The binder covered a largely acidic surface of tRNA adenosine deaminase, where several strands and a carboxylate-rich loop lie beside the helices near the C-terminus. It was a 94-residue minibinder that met this surface with its first two helices.

Target sequence: MAYFTEILAEGADGYRPLDLDMRDAATLDDLIEMMRSAGEDGEAIAVIEHEDEWFALVRLLADDEVRVFISDIAAAEESPYADIFADYLDSGPSTLDDSEHFDAGPERDGDDDDAEDEAEVGMFEPEADAVWGGDAGIYADRDVTADELLEQVSRYQSDPARVVAHIGEKAGFADALGSAG

Starting binder sequence: SEDEKLRAYVRYALYKIRRFIAYMSEVTKRVDRLSPEEKARYYRLLQRRVEQALRIKEILKERRAEGRPFEEFDPEEVEELIELMRRFMEILLQ

A model of the two together, with the target as the first chain:
């Protein structure tokens, strides 16, 4: 079902596509090793988009740091890429610490500062509430703040390409997303 | 800038549309092997891509009319992509 994947590596003259097939990676470590082996001295980024529903980014920094962002962890868990994202699929609200409540998925305790919103909205408005995973600051060093990324994800839920292009413009890989022309 | 973000979006979206057209060209060669559910799914995907391409064509035409075209994109070429996708939709119906 996932149609579109693109893996890009930063070289001396900017990003270029790598001729890699993500289906050859069984785990995140496999994907990272593929990107590292085929890339150059700079960074690399793998873009995954599934139809018009969700996207994920896997960033390999030049110092081998890895940052991952997933726009919809429920969709990623049901995807062929679930094993790549396994470590990030339980970072949703059901594991929250101090910011909202301690550890119950369904919050039944007295901590209910928005109780009616999550209960009764129905299905035709709340589809702006997909649960993201990983690191919303994946490109904070390139001036894409976590808040900006999450706002774009929410705003363009039915058009992930808009979010990916926005991030790519600030991060420097946008021109390579379509450079085959 | 906002112009550069929009240009990046148009480039990326058109690239994905061209890859999708290449994929659908292969799919429609074997249309007799598709289940009714698969045909309906591909038809819906094509509709969504046509709608996206129509919006992109409109963006390009408006910018040209305002004297601020994106020089590397041609709305007539986008129209050709739309026509190809509509042909695939016809194949999926009959």
């Amino acid at each position: 079902m996932a149609y579109f994947t693109e893996i890009l590596a930063e070289g001396a003259d900017g990003y270029r596509p790598l001729d890699l097939d993500m289906r050859d990676a069984a785990t995140l470590d496999d994907l990272i090793e593929m990107m590292r082996s085929a890339g150059e001295d700079g960074e690399a980024i793998a873009v995954i988009e599934h139809e018009d529903e969700w996207f994920a980014l896997v960033r390999l920094l030049a110092d081998d740091e890895v940052r991952v962002f997933i726009s919809d962890i429920a969709a990623a868990e049901e995807s062929p890429y679930a094993d790549i994202f396994a470590d990030y699929l339980d970072s949703g609200p059901s594991t929250l610490d101090d910011s909202e409540h301690f550890d119950a998925g369904p919050e039944r305790d007295g901590d209910d500062d928005d109780a009616e919103d999550e209960a009764e909205v129905g299905m035709f408005e709340p589809e702006a509430d997909a649960v993201w995973g990983g690191d919303a600051g994946i490109y904070a060093d390139r001036d894409v703040t976590a808040d900006e990324l999450l706002e774009q994800v929410s705003r363009y839920q039915s058009d992930p390409a808009r979010v990916v292009a926005h991030i790519g413009e600030k991060a420097g890989f946008a021109d390579a997303l379509g450079s085959a022309g | 800038s906002e112009d550069e973000k929009l240009r990046a979006y148009v480039r990326y979206a058109l690239y994905k549309i061209r890859r999708f057209i290449a994929y659908m060209s292969e799919v429609t060669k074997r249309v007799d092997r598709l289940s009714p559910e698969e045909k309906a799914r591909y038809y819906r995907l094509l509709q969504r891509r046509v709608e996206q391409a129509l919006r992109i064509k409109e963006i390009l035409k408006e910018r040209r009319a305002e004297g601020r075209p994106f020089e590397e994109f041609d709305p007539e070429e986008v129209e050709e992509l739309i026509e190809l996708m509509r042909r695939f939709m016809e194949i999926l119906l009959q």

All structures described here were generated by a model, and the effects on binding were predicted from those interfaces, with nothing measured. Each trial mutated the working design, meaning the best binder found up to that point, and was compared with it.

Trial 1 made Y9R/K16R in binder helix 1. Y9 had hydrogen-bonded to target D159 and rested against A161 and R162, while K16 had lain on target F4 and formed a salt bridge with E49. The modelled interaction became much weaker, and the variant could not be placed reliably. An arginine at position 9 may have been repelled by target R162, but the two mutations were not tested separately.

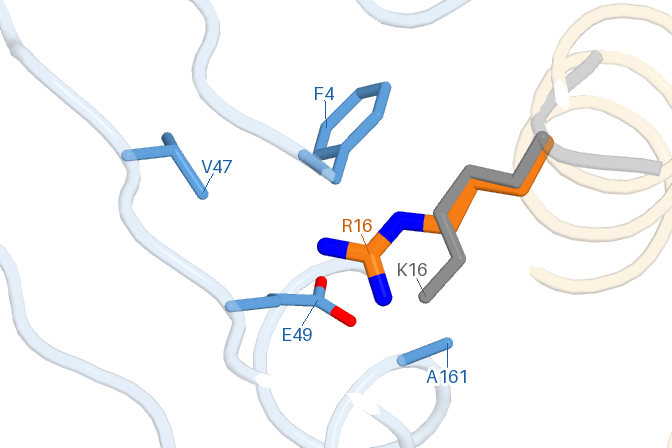
Binder K16R, overlaid on the earlier pose, with the old side chain in gray, the new one in orange, and target F4, V47, E49 and A161 in blue. The close-ups each come from a single predicted structure, whose polar contacts are dashed; the description keeps to bonds found in a majority of the models.

Trial 2, Y9N/R48E, replaced the same tyrosine along with a helix 2 arginine that had paired with target D52. By the model, this variant was far less likely to bind. No dependable pose emerged. Losing the ring's packing and putting a carboxylate beside the acidic loop were both plausible costs.

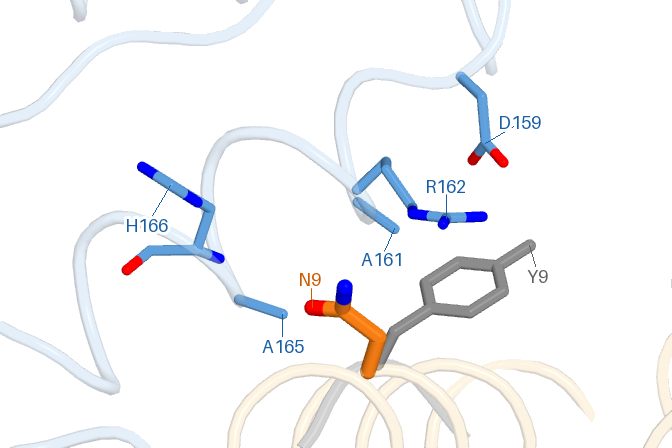
Binder Y9N, overlaid on the earlier pose, near target D159, A161, R162, A165 and H166.

Trial 3 combined A8G/K16I in helix 1. A8 had only grazed target A165, E169 and A174, whereas K16 had engaged target F4 and E49. The predicted effect was strongly negative, and the binding arrangement was uncertain. Glycine tends to loosen a helix and isoleucine cannot form a salt bridge, so either could have contributed.

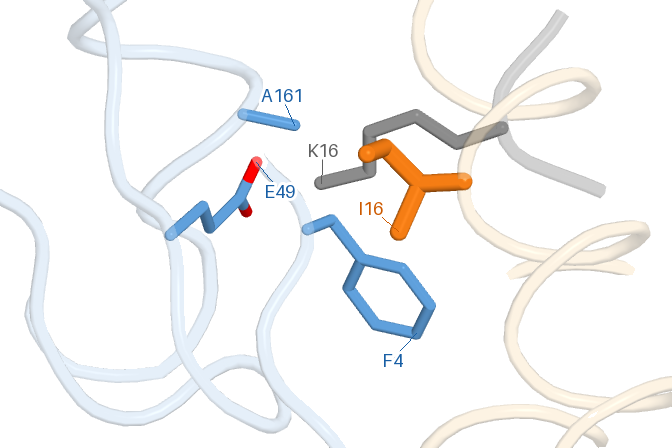
Binder K16I beside target F4, E49 and A161.

Trial 4 introduced Q52L in helix 2, where the glutamine had made only slight contact with target D159. The modelled interaction got stronger, and Q52L entered the working design. Leucine also just brushed D159, although binder K5 gained a contact with target E169 elsewhere. The local contacts did not explain the gain; leucine's preference for helices may have played a part.

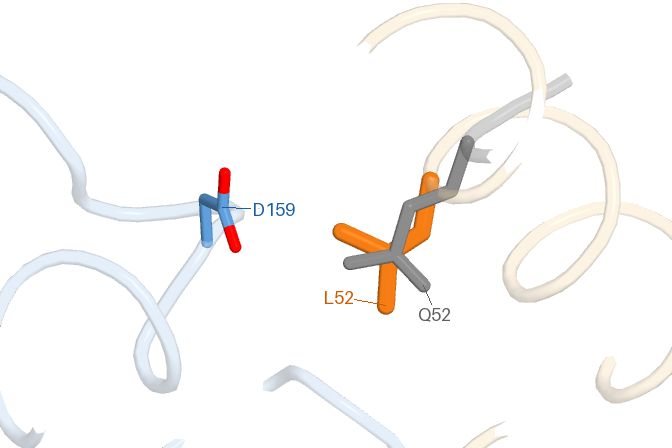
Binder Q52L next to target D159.

Trial 5 changed that leucine, at the fringe of target D159, with L52H. The mutation was expected to hurt. Histidine settled against target D52, while binder K5 lost its contact with target E169. The added contact apparently did not make up for whatever leucine had supplied.

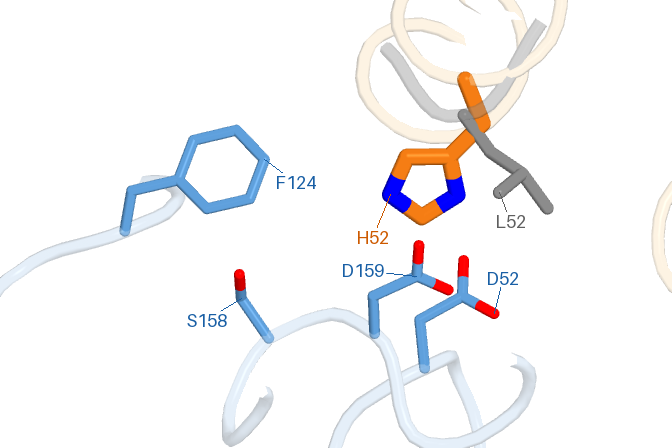
Binder L52H among target D52, F124, S158 and D159.

Trial 6, D32R/L52Q, reversed a helix 1 charge that had no persistent target contact and returned the leucine near target D159 to glutamine. The model made this variant less likely to bind. R32 found no steady partner, and Q52 again skimmed D159. The result agreed with the preference for leucine in trial 4, leaving the effect of D32R unclear.

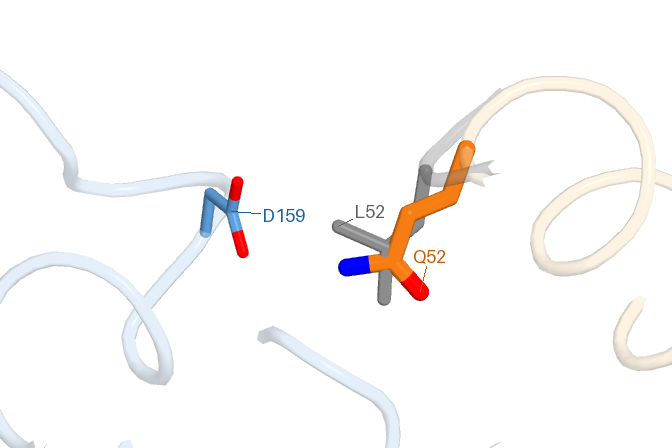
Binder L52Q next to target D159.

Trial 7 tested K16R/Y23W in helix 1. In the working design, K16 lay on target F4 and bridged to both E49 and D52, and Y23 touched target M1. The modelled interaction weakened sharply. R16 kept target F4 and E49 and reached A161 and the E51 backbone, but gave up the D52 bridge. Binder W23 and F20 both picked up target A2, while binder E4, K5 and R41 lost contacts with target E169, H166 and E51, respectively. The bulkier side chains may have shifted the binder, gaining local contacts at the expense of distant ones.

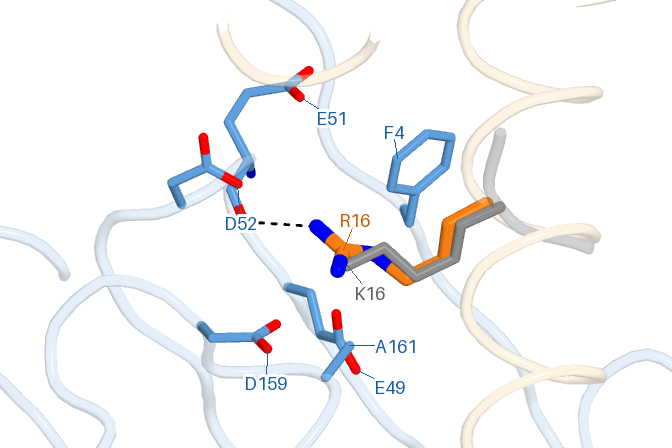
Binder K16R with target F4, E49, E51, D52, D159 and A161.

Trial 8 altered neighbours in helix 1 with Y15L/K16T. Y15 had covered target F4 and G178, and K16 had shared F4 while pairing with target E49 and D52. A large negative effect was predicted, with no trustworthy placement of the binder. The shorter side chains probably left F4 less covered and the two carboxylates without their shared lysine.

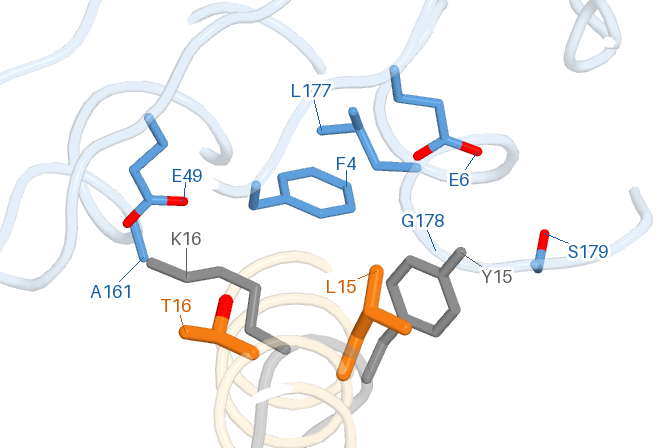
Binder Y15L/K16T near target F4, E6, E49 and G178.

Trial 9 made the single mutation R49I, at a helix 2 arginine that had formed a salt bridge with target D52. Binding became far less likely, by the model, and no pose was convincing. Because the mutation stood alone, it pointed directly to position 49. The likely cause was the loss of a positive partner for D52, though a branched, nonpolar side chain might also have fitted poorly.

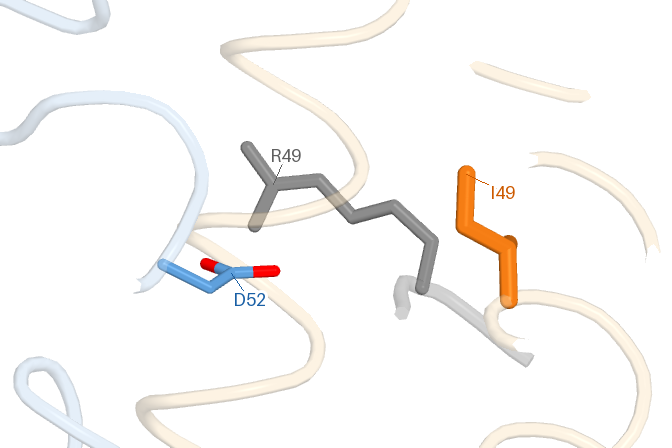
Binder R49I, overlaid on the earlier pose, beside target D52.

Trial 10 was Y12N/L45H. Y12 in helix 1 had nestled among target F4, A161, V164 and L177 and hydrogen-bonded to E49, while L45 in helix 2 had leaned on target E51. The pair was expected to hurt badly. New contacts could not be assigned with confidence, but asparagine was presumably too small and polar to fill the tyrosine's mostly hydrophobic site.

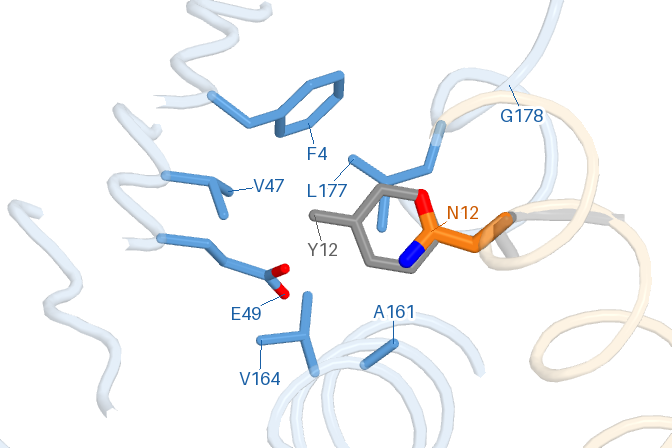
Binder Y12N, overlaid on the earlier pose, among target F4, V47, E49, A161, V164 and L177.

Trial 11, A8M/L45H, changed the alanine lying lightly against target A165, E169 and A174, together with the leucine on target E51. The modelled interaction was much weaker, and its geometry was unresolved. Methionine may have crowded the target helices, or histidine may have replaced leucine's packing poorly.

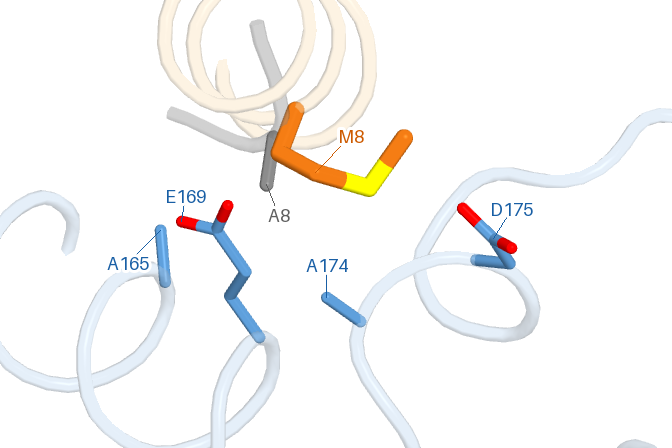
Binder A8M facing target A165, E169, A174 and D175.

Trial 12 paired the same alanine mutation with a different partner, as K5Y/A8M. K5, early in helix 1, had lain along target H166 and E169. The predicted effect was negative. Y5 retained only H166, and M8 reached target A174 and D175, while binder E4 lost target E169 and binder R41 lost its bridge to target E51. Methionine could therefore be accommodated in a modelled complex, which hinted that L45H had contributed to the larger loss in trial 11.

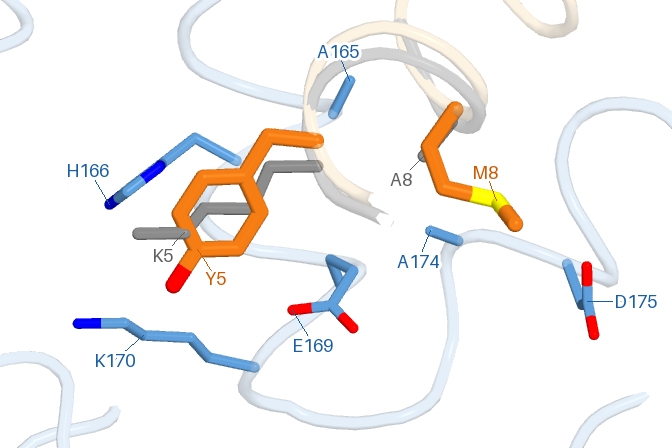
Binder K5Y/A8M against target A165, H166, E169, K170, A174 and D175.

Trial 13 made E4A/R49K. E4 in helix 1 had pressed against target E169, bringing two negative charges close, and R49 had paired with target D52. The modelled interaction became much stronger, and both mutations joined Q52L in the working design. A4 still touched E169 without the like charge, and K49 kept the D52 salt bridge while also packing against that residue. Relief of repulsion and a better-fitting cation were both reasonable explanations, and their shares could not be separated.

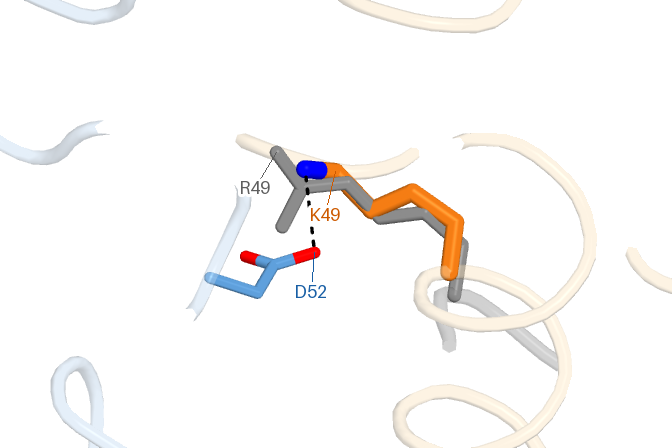
Binder R49K beside target D52.

Trial 14 tested K5I/R48K. By then K5 touched target H166, E169 and K170, while R48 hydrogen-bonded to the target E51 backbone and formed a salt bridge with E53. The predicted effect was positive, so both were carried forward. I5 stayed on H166 and E169. K48 preserved the hydrogen bond and salt bridge, but its packing moved from target E53 to D52. Isoleucine may have offered a useful nonpolar surface without a positive charge near target K170, or lysine may have suited the loop better.

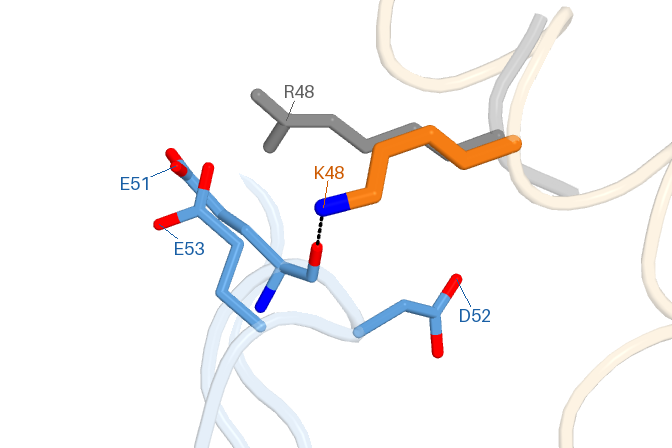
Binder R48K alongside target E51, D52 and E53.

Trial 15, Y12R/L45K, put positive charges in place of the tyrosine among target F4, E49, A161, V164 and L177 and the leucine on target E51. By the model, the variant was much less likely to bind. Salt bridges did form, from R12 to target E6 and E49 and from K45 to E51. However, position 12 no longer touched F4 or V164, binder R19 lost its bridge to target E6, and binder Y23 and K49 also lost interactions. Extra charge pairs seemed a poor exchange for hydrophobic packing, even on this acidic surface.

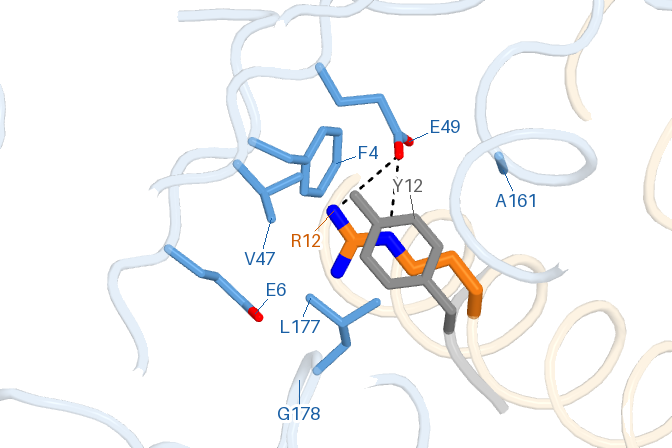
Binder Y12R with target F4, E6, V47, E49, A161 and L177.

Trial 16 changed two residues near target D159 with Y9N/L52F. Y9 had hydrogen-bonded to it and covered target A161 and R162, whereas L52 had scarcely reached it. These mutations were expected to hurt greatly, and the model found no reliable arrangement. As in trials 1 and 2, removing Y9 was a likely cause, although it was never removed alone.

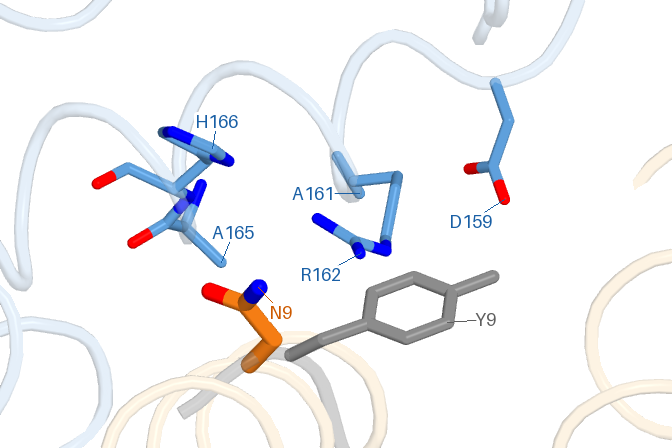
Binder Y9N, overlaid on the earlier pose, facing target D159, A161, R162, A165 and H166.

Trial 17 made R41K/L52E in helix 2, where R41 had formed a salt bridge with target E51 and L52 had bordered target D159. The predicted effect was large and negative. K41 held no steady contact, and E52 brought a like charge near D159. Binder Y9 lost its hydrogen bond and packing with D159, and binder K16 lost its bridge to target D52, although binder K49 gained one to target E51. Repulsion at D159 and lysine's shorter reach could each have disturbed the interface.

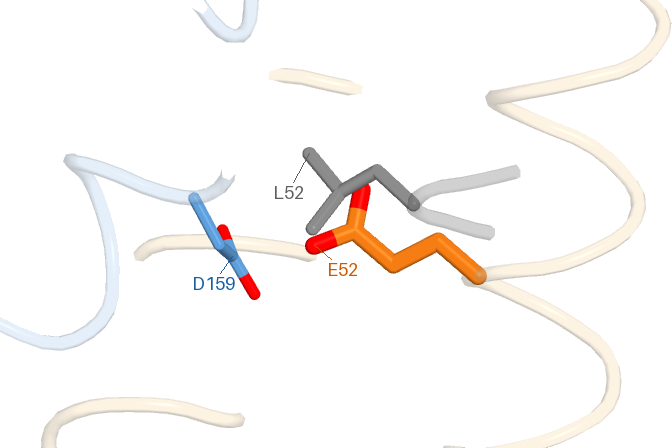
Binder L52E next to target D159.

The best design overall was the one from trial 14, carrying E4A/K5I/R48K/R49K/Q52L. Its modelled interaction was much stronger than that of the starting binder, and its interface was predicted with confidence.

Final binder sequence: SEDAILRAYVRYALYKIRRFIAYMSEVTKRVDRLSPEEKARYYRLLQKKVELALRIKEILKERRAEGRPFEEFDPEEVEELIELMRRFMEILLQ

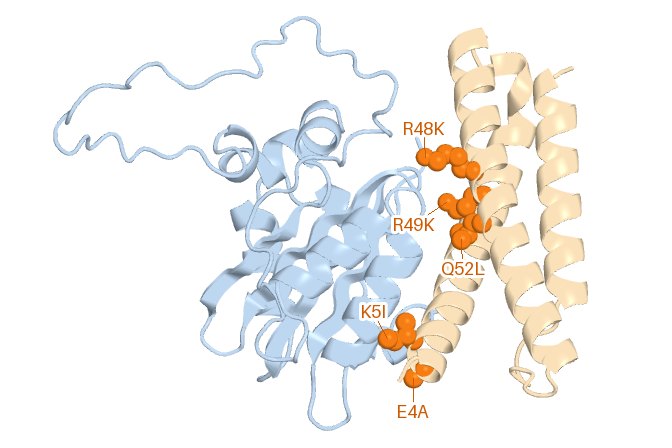
The whole final complex, with the target in pale blue, the binder in pale orange, and the side chains that differ from the start as orange spheres.

The predictions favored an aromatic centre on binder helix 1, with Y12 among target F4, A161, V164 and L177, Y9 across target D159, A161 and R162, and Y15 on target F4 and G178. Tyrosine appeared to suit these sites because each ring packed while the residue also hydrogen-bonded to an acidic partner. Binder K16 and R19 similarly combined packing on target F4 with salt bridges, K16 to E49 and D52 and R19 to E6. Every variant replacing Y9, Y12, Y15 or K16 fared much worse in the model, though each carried a second mutation.

On helix 2, the predictions favored positive side chains facing target E51, D52 and E53, with arginine at binder position 41 and lysines at 48 and 49, alongside leucines at 45 and 52. Near target H166 and E169, the preferred design had alanines at binder positions 4 and 8 and isoleucine at 5. The changes to avoid, by the model, were placing acidic residues near target D159, E169 or the acidic loop, removing the positive charge at binder position 49, and trading the central aromatic packing for more salt bridges.